Substitutions in a minibinder against ribosome-recycling factor

The target is ribosome-recycling factor from Roseiflexus castenholzii: MVNDVLREAESRMKKATEALRNHLATIRTGRASPALVEHLHVEAYGATLPLNQLATITVPEPRMLVIQPFDANTVKAISKAIMNSELGITPTDDGRLIRLAIPQLTEARRKELTKLVRARVEESKVALRNIRREALEDLRDLEHEKMISEDEHRRAQEKLQELTDRYVRELDHIGATKEAEVMEI

The starting design is a 68-residue minibinder: MSPEARAILERIETRIIIHRLKYKRYRRFAAQTGDPKERAANLATAARNMREVIELEVLAERVRRENQ

The predicted pose of the binder on its target:
């Protein structure tokens, strides 16, 4: 009986944690990543090919992508595909390498996103507290109905608190990671 | 009945008990409040728990039948 209450509480806490991850993932930052361009369609060799089949993509700096085509003859085709994409970034090339400077977030935007991240983390913590409260009520009802002992109830409350603290720490970690990403220059 | 099927049934029966207790709890809350919005919300929560009881009772019967 106690284990069923704790299993349900953990399942709900996992879902709340994943919901936070998914919401924060929708917050774009200025950090460079190969994922921004790796599947970009490039017209080369009489065909349409994804960029990652035509070039090595690296991130030498947090806001810089470097694209090194396997074949230097494709540099202009790759640059044109980037220019015509929805990235809104003008590539520069030296005839061999293509560089994308990812725009830095403005100070105002960083403050706005930091506030948003903190608010979403706090909302998720409220959700965890509600899950804990409902589980405590379930344990109290089970003891009142004599379905569990007083000792079982007390041990279950301790386990529920440990479980809650673990997921609170996970939410804080998720938030801190996203805030660091937002604050990176 | 196998030990595995017995363990599954015990878990289903425990969930039924918990949902019946939640049903009683939210029915009591609905009876105690004077606010129509709170009454409706509590009755909806109680109804969801009774629906869960019914669904779990169907599941328990299927498990018993399949493991005779």
């Amino acid at each position: 009986m106690v284990n069923d209450v704790l299993r349900e509480a953990e399942s709900r806490m996992k879902k709340a944690t994943e919901a936070l991850r998914n919401h924060l993932a929708t917050i774009r930052t200025g950090r460079a990543s190969p994922a921004l361009v790796e599947h970009l369609h490039v017209e080369a060799y009489g065909a349409t090919l994804p960029l990652n089949q035509l070039a090595t993509i690296t991130v030498p700096e947090p806001r810089m992508l470097v694209i090194q085509p396997f074949d230097a003859n494709t540099v202009k085709a790759i640059s044109k595909a980037i220019m015509n994409s929805e990235l809104g970034i003008t590539p520069t090339d030296d005839g061999r390498l293509i560089r994308l400077a990812i725009p830095q977030l403005t100070e105002a935007r960083r403050k706005e996103l930091t506030k948003l991240v903190r608010a979403r983390v706090e909302e998720s913590k409220v959700a965890l507290r509600n899950i804990r409260r409902e589980a405590l009520e379930d344990l109290r009802d089970l003891e009142h109905e004599k379905m569990i002992s007083e000792d079982e109830h007390r041990r279950a409350q301790e386990k529920l608190q440990e479980l809650t603290d673990r997921y609170v720490r996970e939410l804080d970690h998720i938030g801190a990671t996203k805030e660091a990403e937002v604050m990176e220059i | 009945m196998s030990p595995e099927a017995r363990a599954i049934l015990e878990r289903i029966e425990t969930r039924i008990i918990i949902h019946r207790l939640k049903y009683k709890r939210y029915r009591r809350f609905a009876a105690q409040t004077g606010d129509p919005k709170e009454r409706a919300a509590n009755l909806a929560t109680a109804a969801r728990n009774m629906r869960e009881v019914i669904e779990l009772e169907v599941l328990a019967e299927r498990v018993r039948r399949e493991n005779q």

The site is mostly helical and strongly acidic. The target contributes D4 and E8 near its N-terminus, and E134, E137, D138, D141 and E145 from further along the chain. Its M1, V5, L142 and M147 supply nonpolar surface, and R7 adds a positive charge. All the complexes here are models, so the structures and binding outcomes are predicted rather than measured.

The binder meets this site with its first helix. T14 lies against target M1 and D4, I17 against M1 and M147, and L21 against D141 and E145. Binder K22 forms salt bridges with target E8 and D138, while R25 pairs with E137, D138 and D141 and hydrogen bonds to the E137 backbone. Binder R11 sits near the like charge of target R7.

The first design, N49H/E57R, performs about as well as the start in silico. Both positions are on the binder's second helix, and neither holds a contact with the target before or after. Binder R25 loses its hydrogen bond to the target E137 backbone at no evident cost. The starting design remains the current lead.

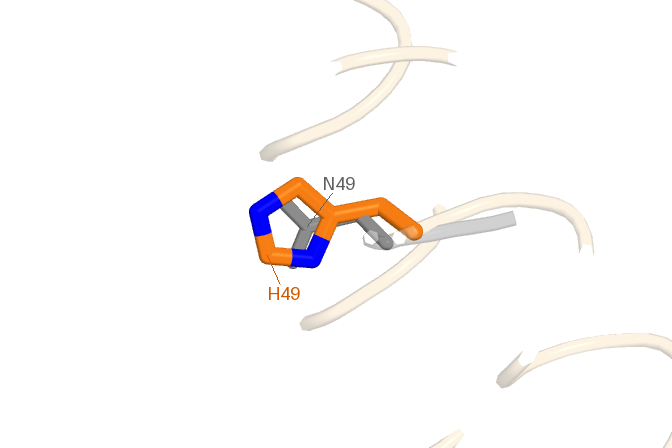
Close-up of N49H, with the old side chain gray and the new one orange; target residues, blue in close-ups, are too distant to be drawn here. Each close-up shows one of several predicted models, with close polar atoms joined by dashes; only those that persist from model to model count as bonds in the text.

R11Y/K22N underperforms the current lead in silico. The binder can no longer be placed reliably, so only the old contacts are informative. Tyrosine removes the positive charge near target R7, but a short, neutral asparagine cannot replace the lysine's salt bridges to target E8 and D138. That loss is a plausible cause, though the substitutions are not separated.

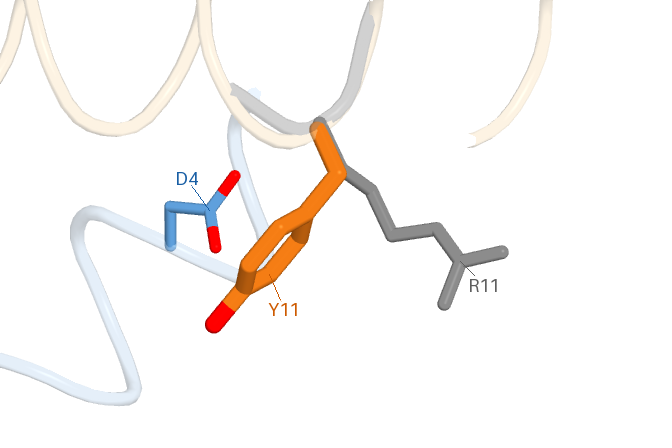
R11Y near target D4, with the old binder superposed on the new pose.

T14N/E55R outperforms the starting design in silico and becomes the current lead. Asparagine keeps the threonine's contacts with target M1 and D4 and adds a hydrogen bond to D4, whose carboxylate is a natural partner for an amide. Binder I18 also settles against target M1. Position 55, on the second helix, makes no lasting contact either way, so N14 is the likelier contributor, although extra positive charge could also help near an acidic target.

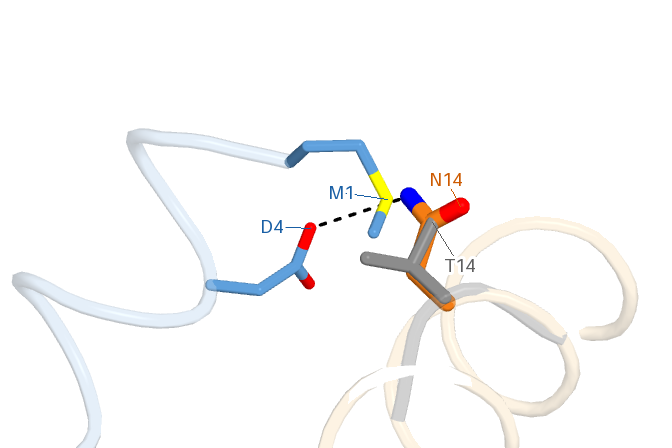
T14N with target M1 and D4.

With R11D/N14F/K22Y, the design underperforms badly in silico, and its position on the target is uncertain. Aspartate might seem a good neighbor for target R7, but the phenylalanine side chain cannot hydrogen bond to target D4, and tyrosine cannot form salt bridges with E8 and D138. Trading those polar partners for bulky rings probably outweighs any relief at position 11.

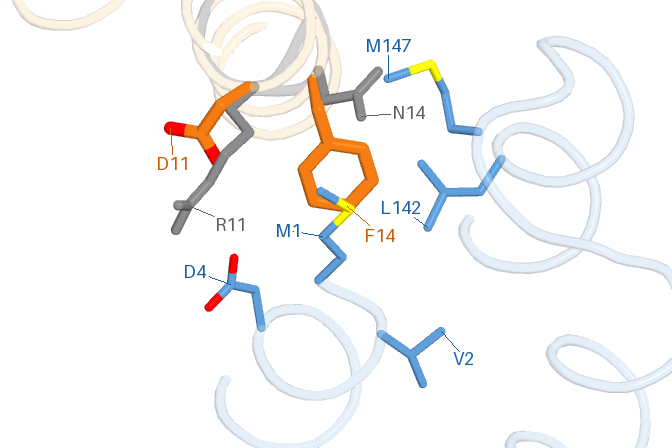
N14F and R11D with target M1, V2, D4, L142 and M147, the old binder overlaid on the new pose.

R20K/P36R/R48Q comes out about level with the current lead in silico and is not kept. Position 20 is on the binder's first helix and the others are on the second. None engages the target with either side chain, which fits the lack of effect.

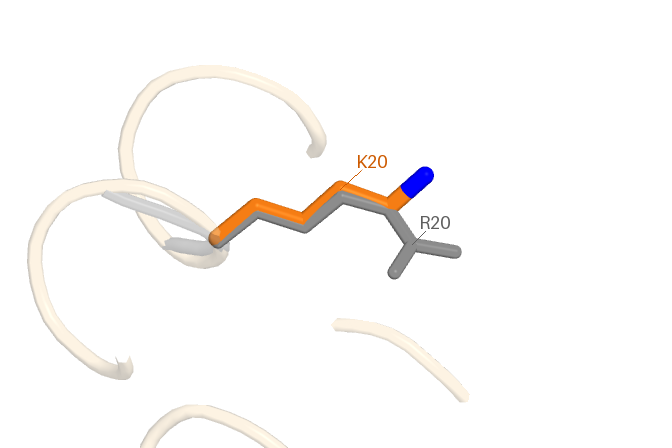
R20K, with no target residue near enough to draw.

The K22R/E57W design outperforms the current lead by a wide margin in silico and replaces it. Arginine at 22 retains the salt bridges to target E8 and D138 and also reaches E134. Its longer side chain ends in a broad guanidinium group, well suited to sharing among neighboring carboxylates. Binder I18 gains contact with target V5 as well. W57, like the glutamate before it, stays out of the interface, so the contacts point to R22, though the pair does not isolate it.

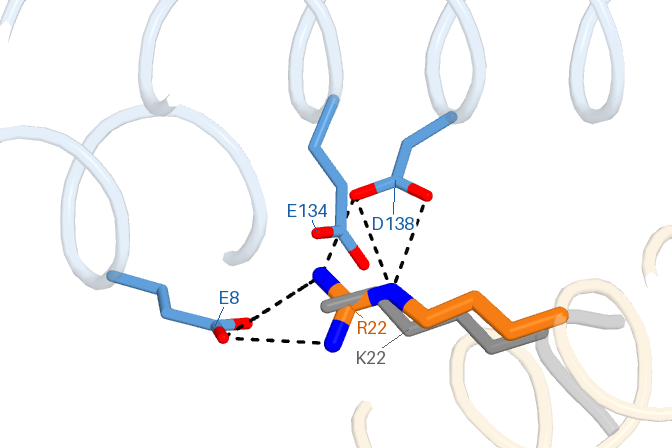
K22R among target E8, E134 and D138.

R11Y/I18V/L21R heavily underperforms in silico, and no dependable arrangement of the complex emerges. In the current lead, R11 touches target R7, I18 rests on M1, D4 and V5, and L21 lies against D141 and E145. Valine shortens the nonpolar side chain at 18. Arginine at 21 looks complementary to the nearby acids, but may not fit where leucine does. Any of these substitutions could be responsible.

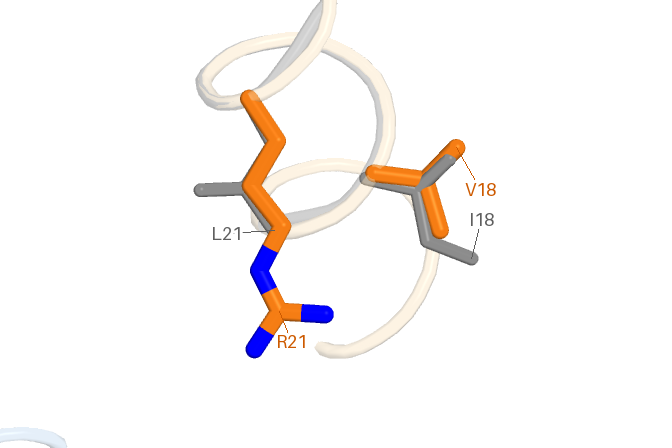
I18V and L21R, with the old binder superposed on the new pose and no target residue in drawing range.

L21F/A44R also underperforms by a large margin in silico, leaving the binding mode unresolved. Binder A44 on the second helix has no stable target contact to lose, so suspicion falls on position 21. Phenylalanine is still hydrophobic, but its rigid ring may be too large for the space that leucine occupies against target D141 and E145.

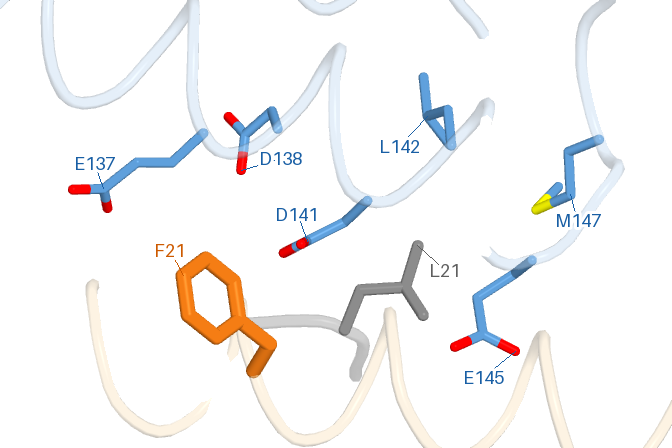
L21F with target E137, D138, D141, L142, E145 and M147.

In silico, R22Y/R25Y severely underperforms the current lead. Between them, the binder's original arginines form salt bridges with target E8, E134, D138 and D141. Tyrosines can donate hydrogen bonds but bring no positive charge to this acidic cluster, which probably explains why the model finds no convincing placement.

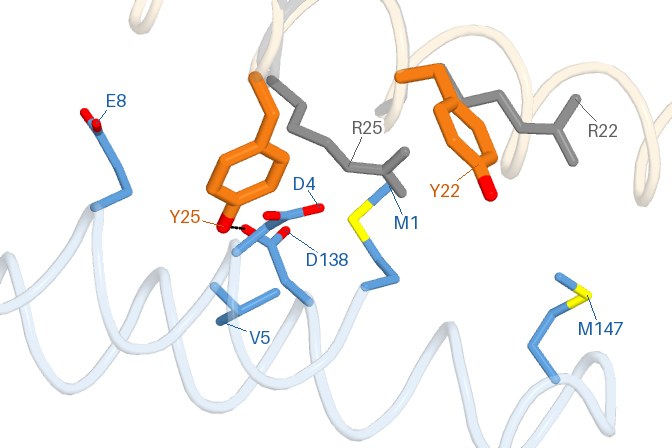
R22Y and R25Y with target M1, D4, V5, E8, D138 and M147, the old binder overlaid on the new pose.

The combination R11Y/I17F/R22A underperforms sharply in silico, and its new contacts cannot be trusted. Alanine removes the group that pairs with target E8, E134 and D138, which may be explanation enough. The larger ring at 17, where isoleucine meets target M1 and M147, could add to the damage, as could the tyrosine at 11.

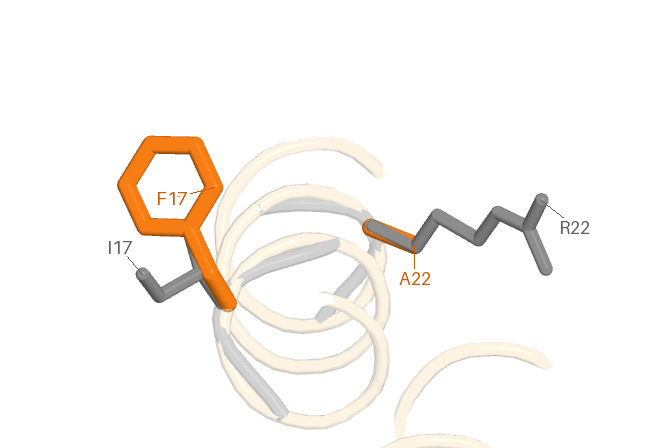
R22A and I17F, with the old binder superposed on the new pose and no target residue close enough to show.

L21F/Y23Q greatly underperforms the current lead in silico, again without a well-defined complex. Binder Y23 is on the first helix but holds no target contact in the lead. Phenylalanine at 21 has now fared poorly alongside different companions, both outside the interface, strengthening the inference that the surface at target D141 and E145 suits leucine better.

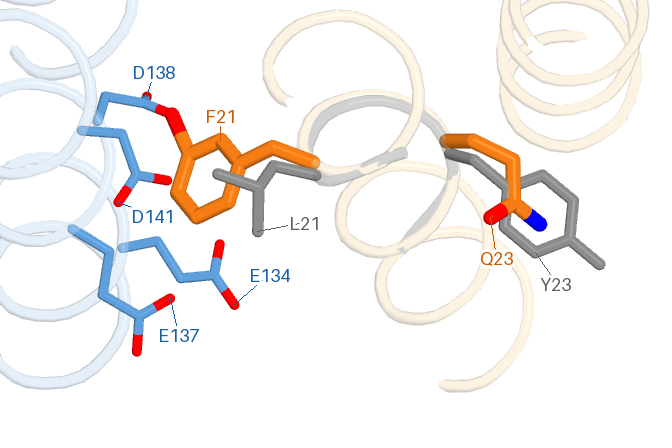
L21F and Y23Q with target E134, E137, D138 and D141, the old binder overlaid on the new pose.

A design carrying I18H/L21R/R22K underperforms by far in silico and cannot be positioned with confidence. Histidine puts a polar ring where isoleucine covers target M1 and V5, arginine again replaces the leucine beside target D141 and E145, and lysine may fall short of target E134. With so much of the interface altered, the blame cannot be divided.

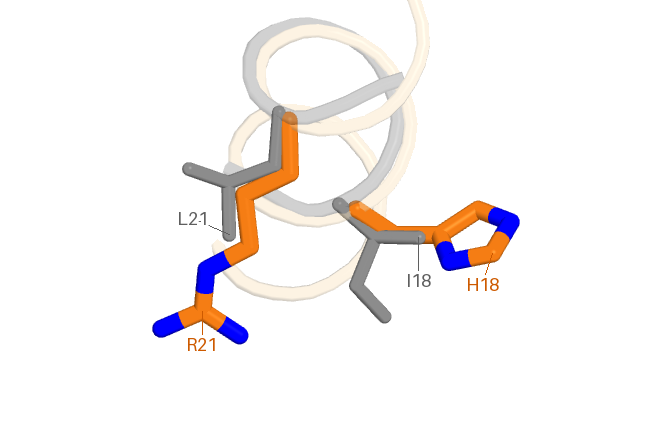
I18H and L21R, with the old binder superposed on the new pose and no target residue near enough to appear.

I17W/K24Y/Y26N underperforms the current lead in silico. Tryptophan still meets target M1 and M147, but binder I18 loses contact with target M1, L21 with D141, and R11 with R7. The faint contacts of binder K24 with target E145 and Y26 with E134 also disappear. One reading is that the bulky indole nudges the helix out of its seat, although the other substitutions may contribute.

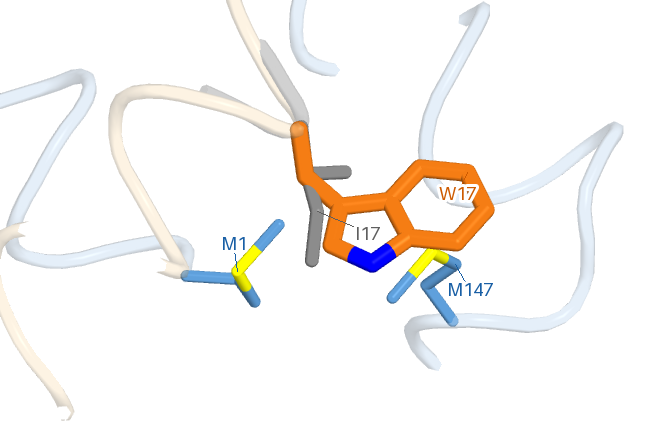
I17W against target M1 and M147.

For I8E/R22K/E61A, the result is a large underperformance in silico, with no reliable model of the interface. Neither binder I8, on the first helix, nor E61, on the second, contacts the target steadily in the current lead. The return to lysine, which earlier paired with target E8 and D138 but not E134, is therefore the main suspect. Replacing a hydrophobic isoleucine with glutamate might also disturb the binder's own fold.

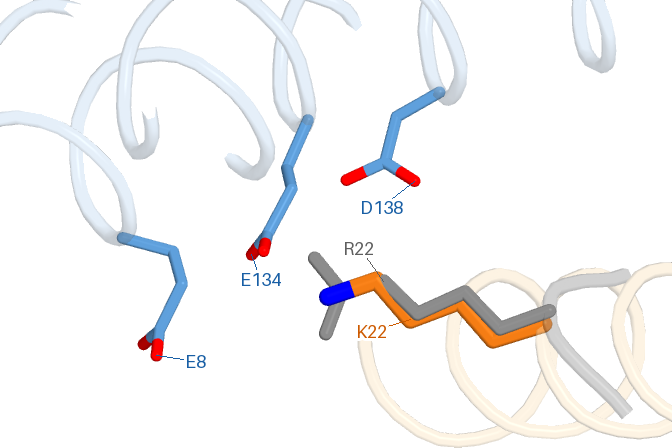
R22K with target E8, E134 and D138.

R15M/E38L/I54H slightly outperforms in silico and is carried forward as the current lead. Binder R15 has no persistent target contact, whereas methionine lies along target D4 and E8. Acidic residues have methylene groups too, and a flexible nonpolar side chain can rest against them. That may account for the small gain, though indirect effects of L38 and H54, on the second helix and outside the interface, cannot be excluded.

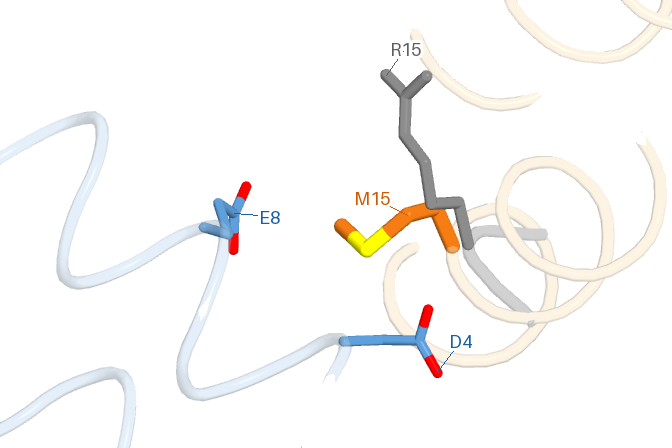
R15M beside target D4 and E8.

M15Y/K24N roughly matches the current lead in silico and is not adopted. Tyrosine stays against target D4 and hydrogen bonds to its backbone, but gives up the contact with E8. Asparagine at 24 loses the lysine's glancing contact with target E145, while binder R25 gains a salt bridge to target E137. These small exchanges seem to balance.

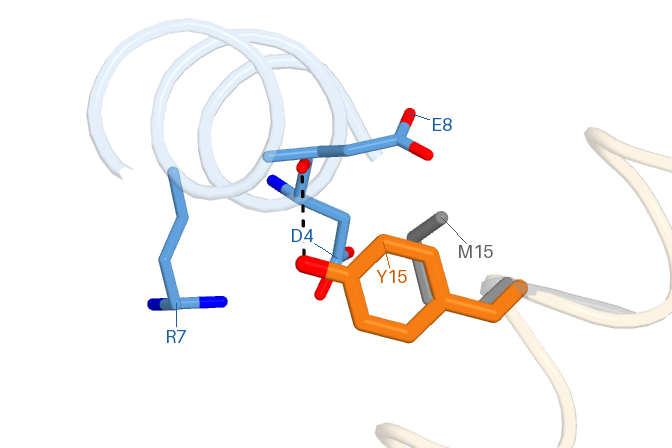
M15Y with target D4, R7 and E8.

R20K/R22K/K24D underperforms steeply in silico. Binder K22 bridges to target E8 and D138, but loses E134 and sits near the positive charge of target R12. Binder L21 also loses target D141, and a new salt bridge from R25 to target E137 does not compensate. K20 and D24 make no sustained contact, though aspartate adds negative charge near target E145. Every design that restores lysine at 22 has fared much worse, which argues for arginine even though the substitution never comes alone.

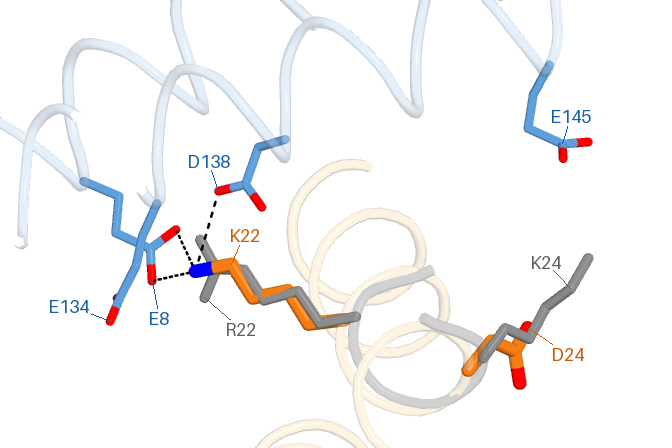
R22K and K24D with target E8, E134, D138 and E145.

K24A/P36G/A40P makes little difference in silico, and the current lead stands. Alanine removes only the light touch of binder K24 on target E145. Positions 36 and 40 on the second helix stay clear of the target, and even a proline at 40, normally unwelcome within a helix, carries no apparent penalty.

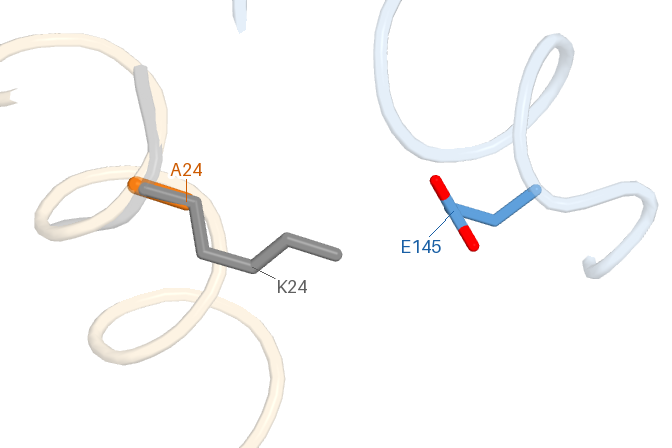
K24A near target E145.

The K24A/Y26K/R48L design is on a par with the current lead in silico and is not kept. Position 24 again loses target E145, position 26 shifts from grazing target E134 to grazing E137, and position 48 remains uninvolved. Binder R22 gains packing against target D138 and R25 a salt bridge to E137, while I18 loses contact with target D4. The edge of the interface appears to tolerate such rearrangements.

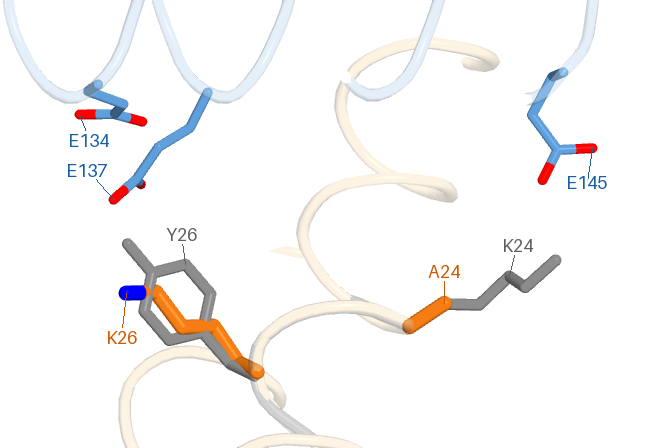
Y26K and K24A with target E134, E137 and E145.

The best design overall carries T14N/R15M/K22R/E38L/I54H/E55R/E57W. It far outperforms the start in silico, and its interface is predicted with confidence. Its sequence is: MSPEARAILERIENMIIIHRLRYKRYRRFAAQTGDPKLRAANLATAARNMREVHRLWVLAERVRRENQ

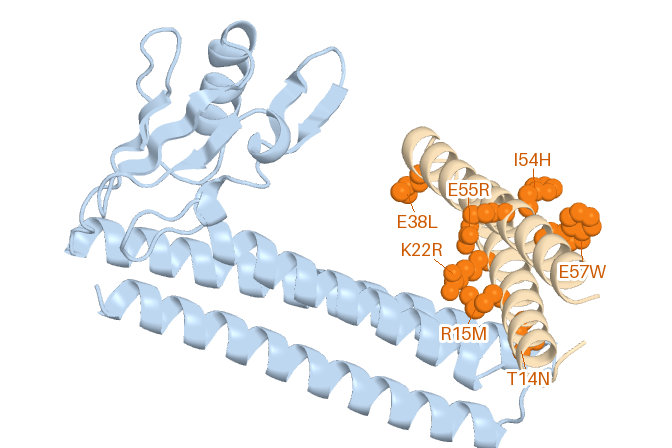
The whole final complex, with the target pale blue, the binder pale orange and side chains that differ from the start as orange spheres.

Against this target, the predictions favor a single helical face that combines arginines with closely fitting nonpolar side chains. Binder position 22 is best served by arginine, spanning target E8, E134 and D138, and R25 continues that pairing with D138 and D141 while hydrogen bonding to the E137 backbone. The favored packing comes from aliphatic residues of moderate size: binder I17 against target M1 and M147, I18 against M1, D4 and V5, and L21 against D141 and E145. Beside target D4, the models favor a small hydrogen-bonding side chain such as asparagine at binder position 14, and accept methionine or tyrosine at 15.

The predictions argue against replacing the binder's R22, even with lysine, and against large rings at 14, 17, 21 or 25, arginine at 21, and a smaller or polar residue at 18. Each of these warnings is inferred from substitutions made in combination. No design that removes binder R11 does better, despite its closeness to target R7, though all of them disturb other contacts too. Binder positions 20, 24 and 26 and much of the second helix tolerate some variation, provided the contacts along the first helix stay in place.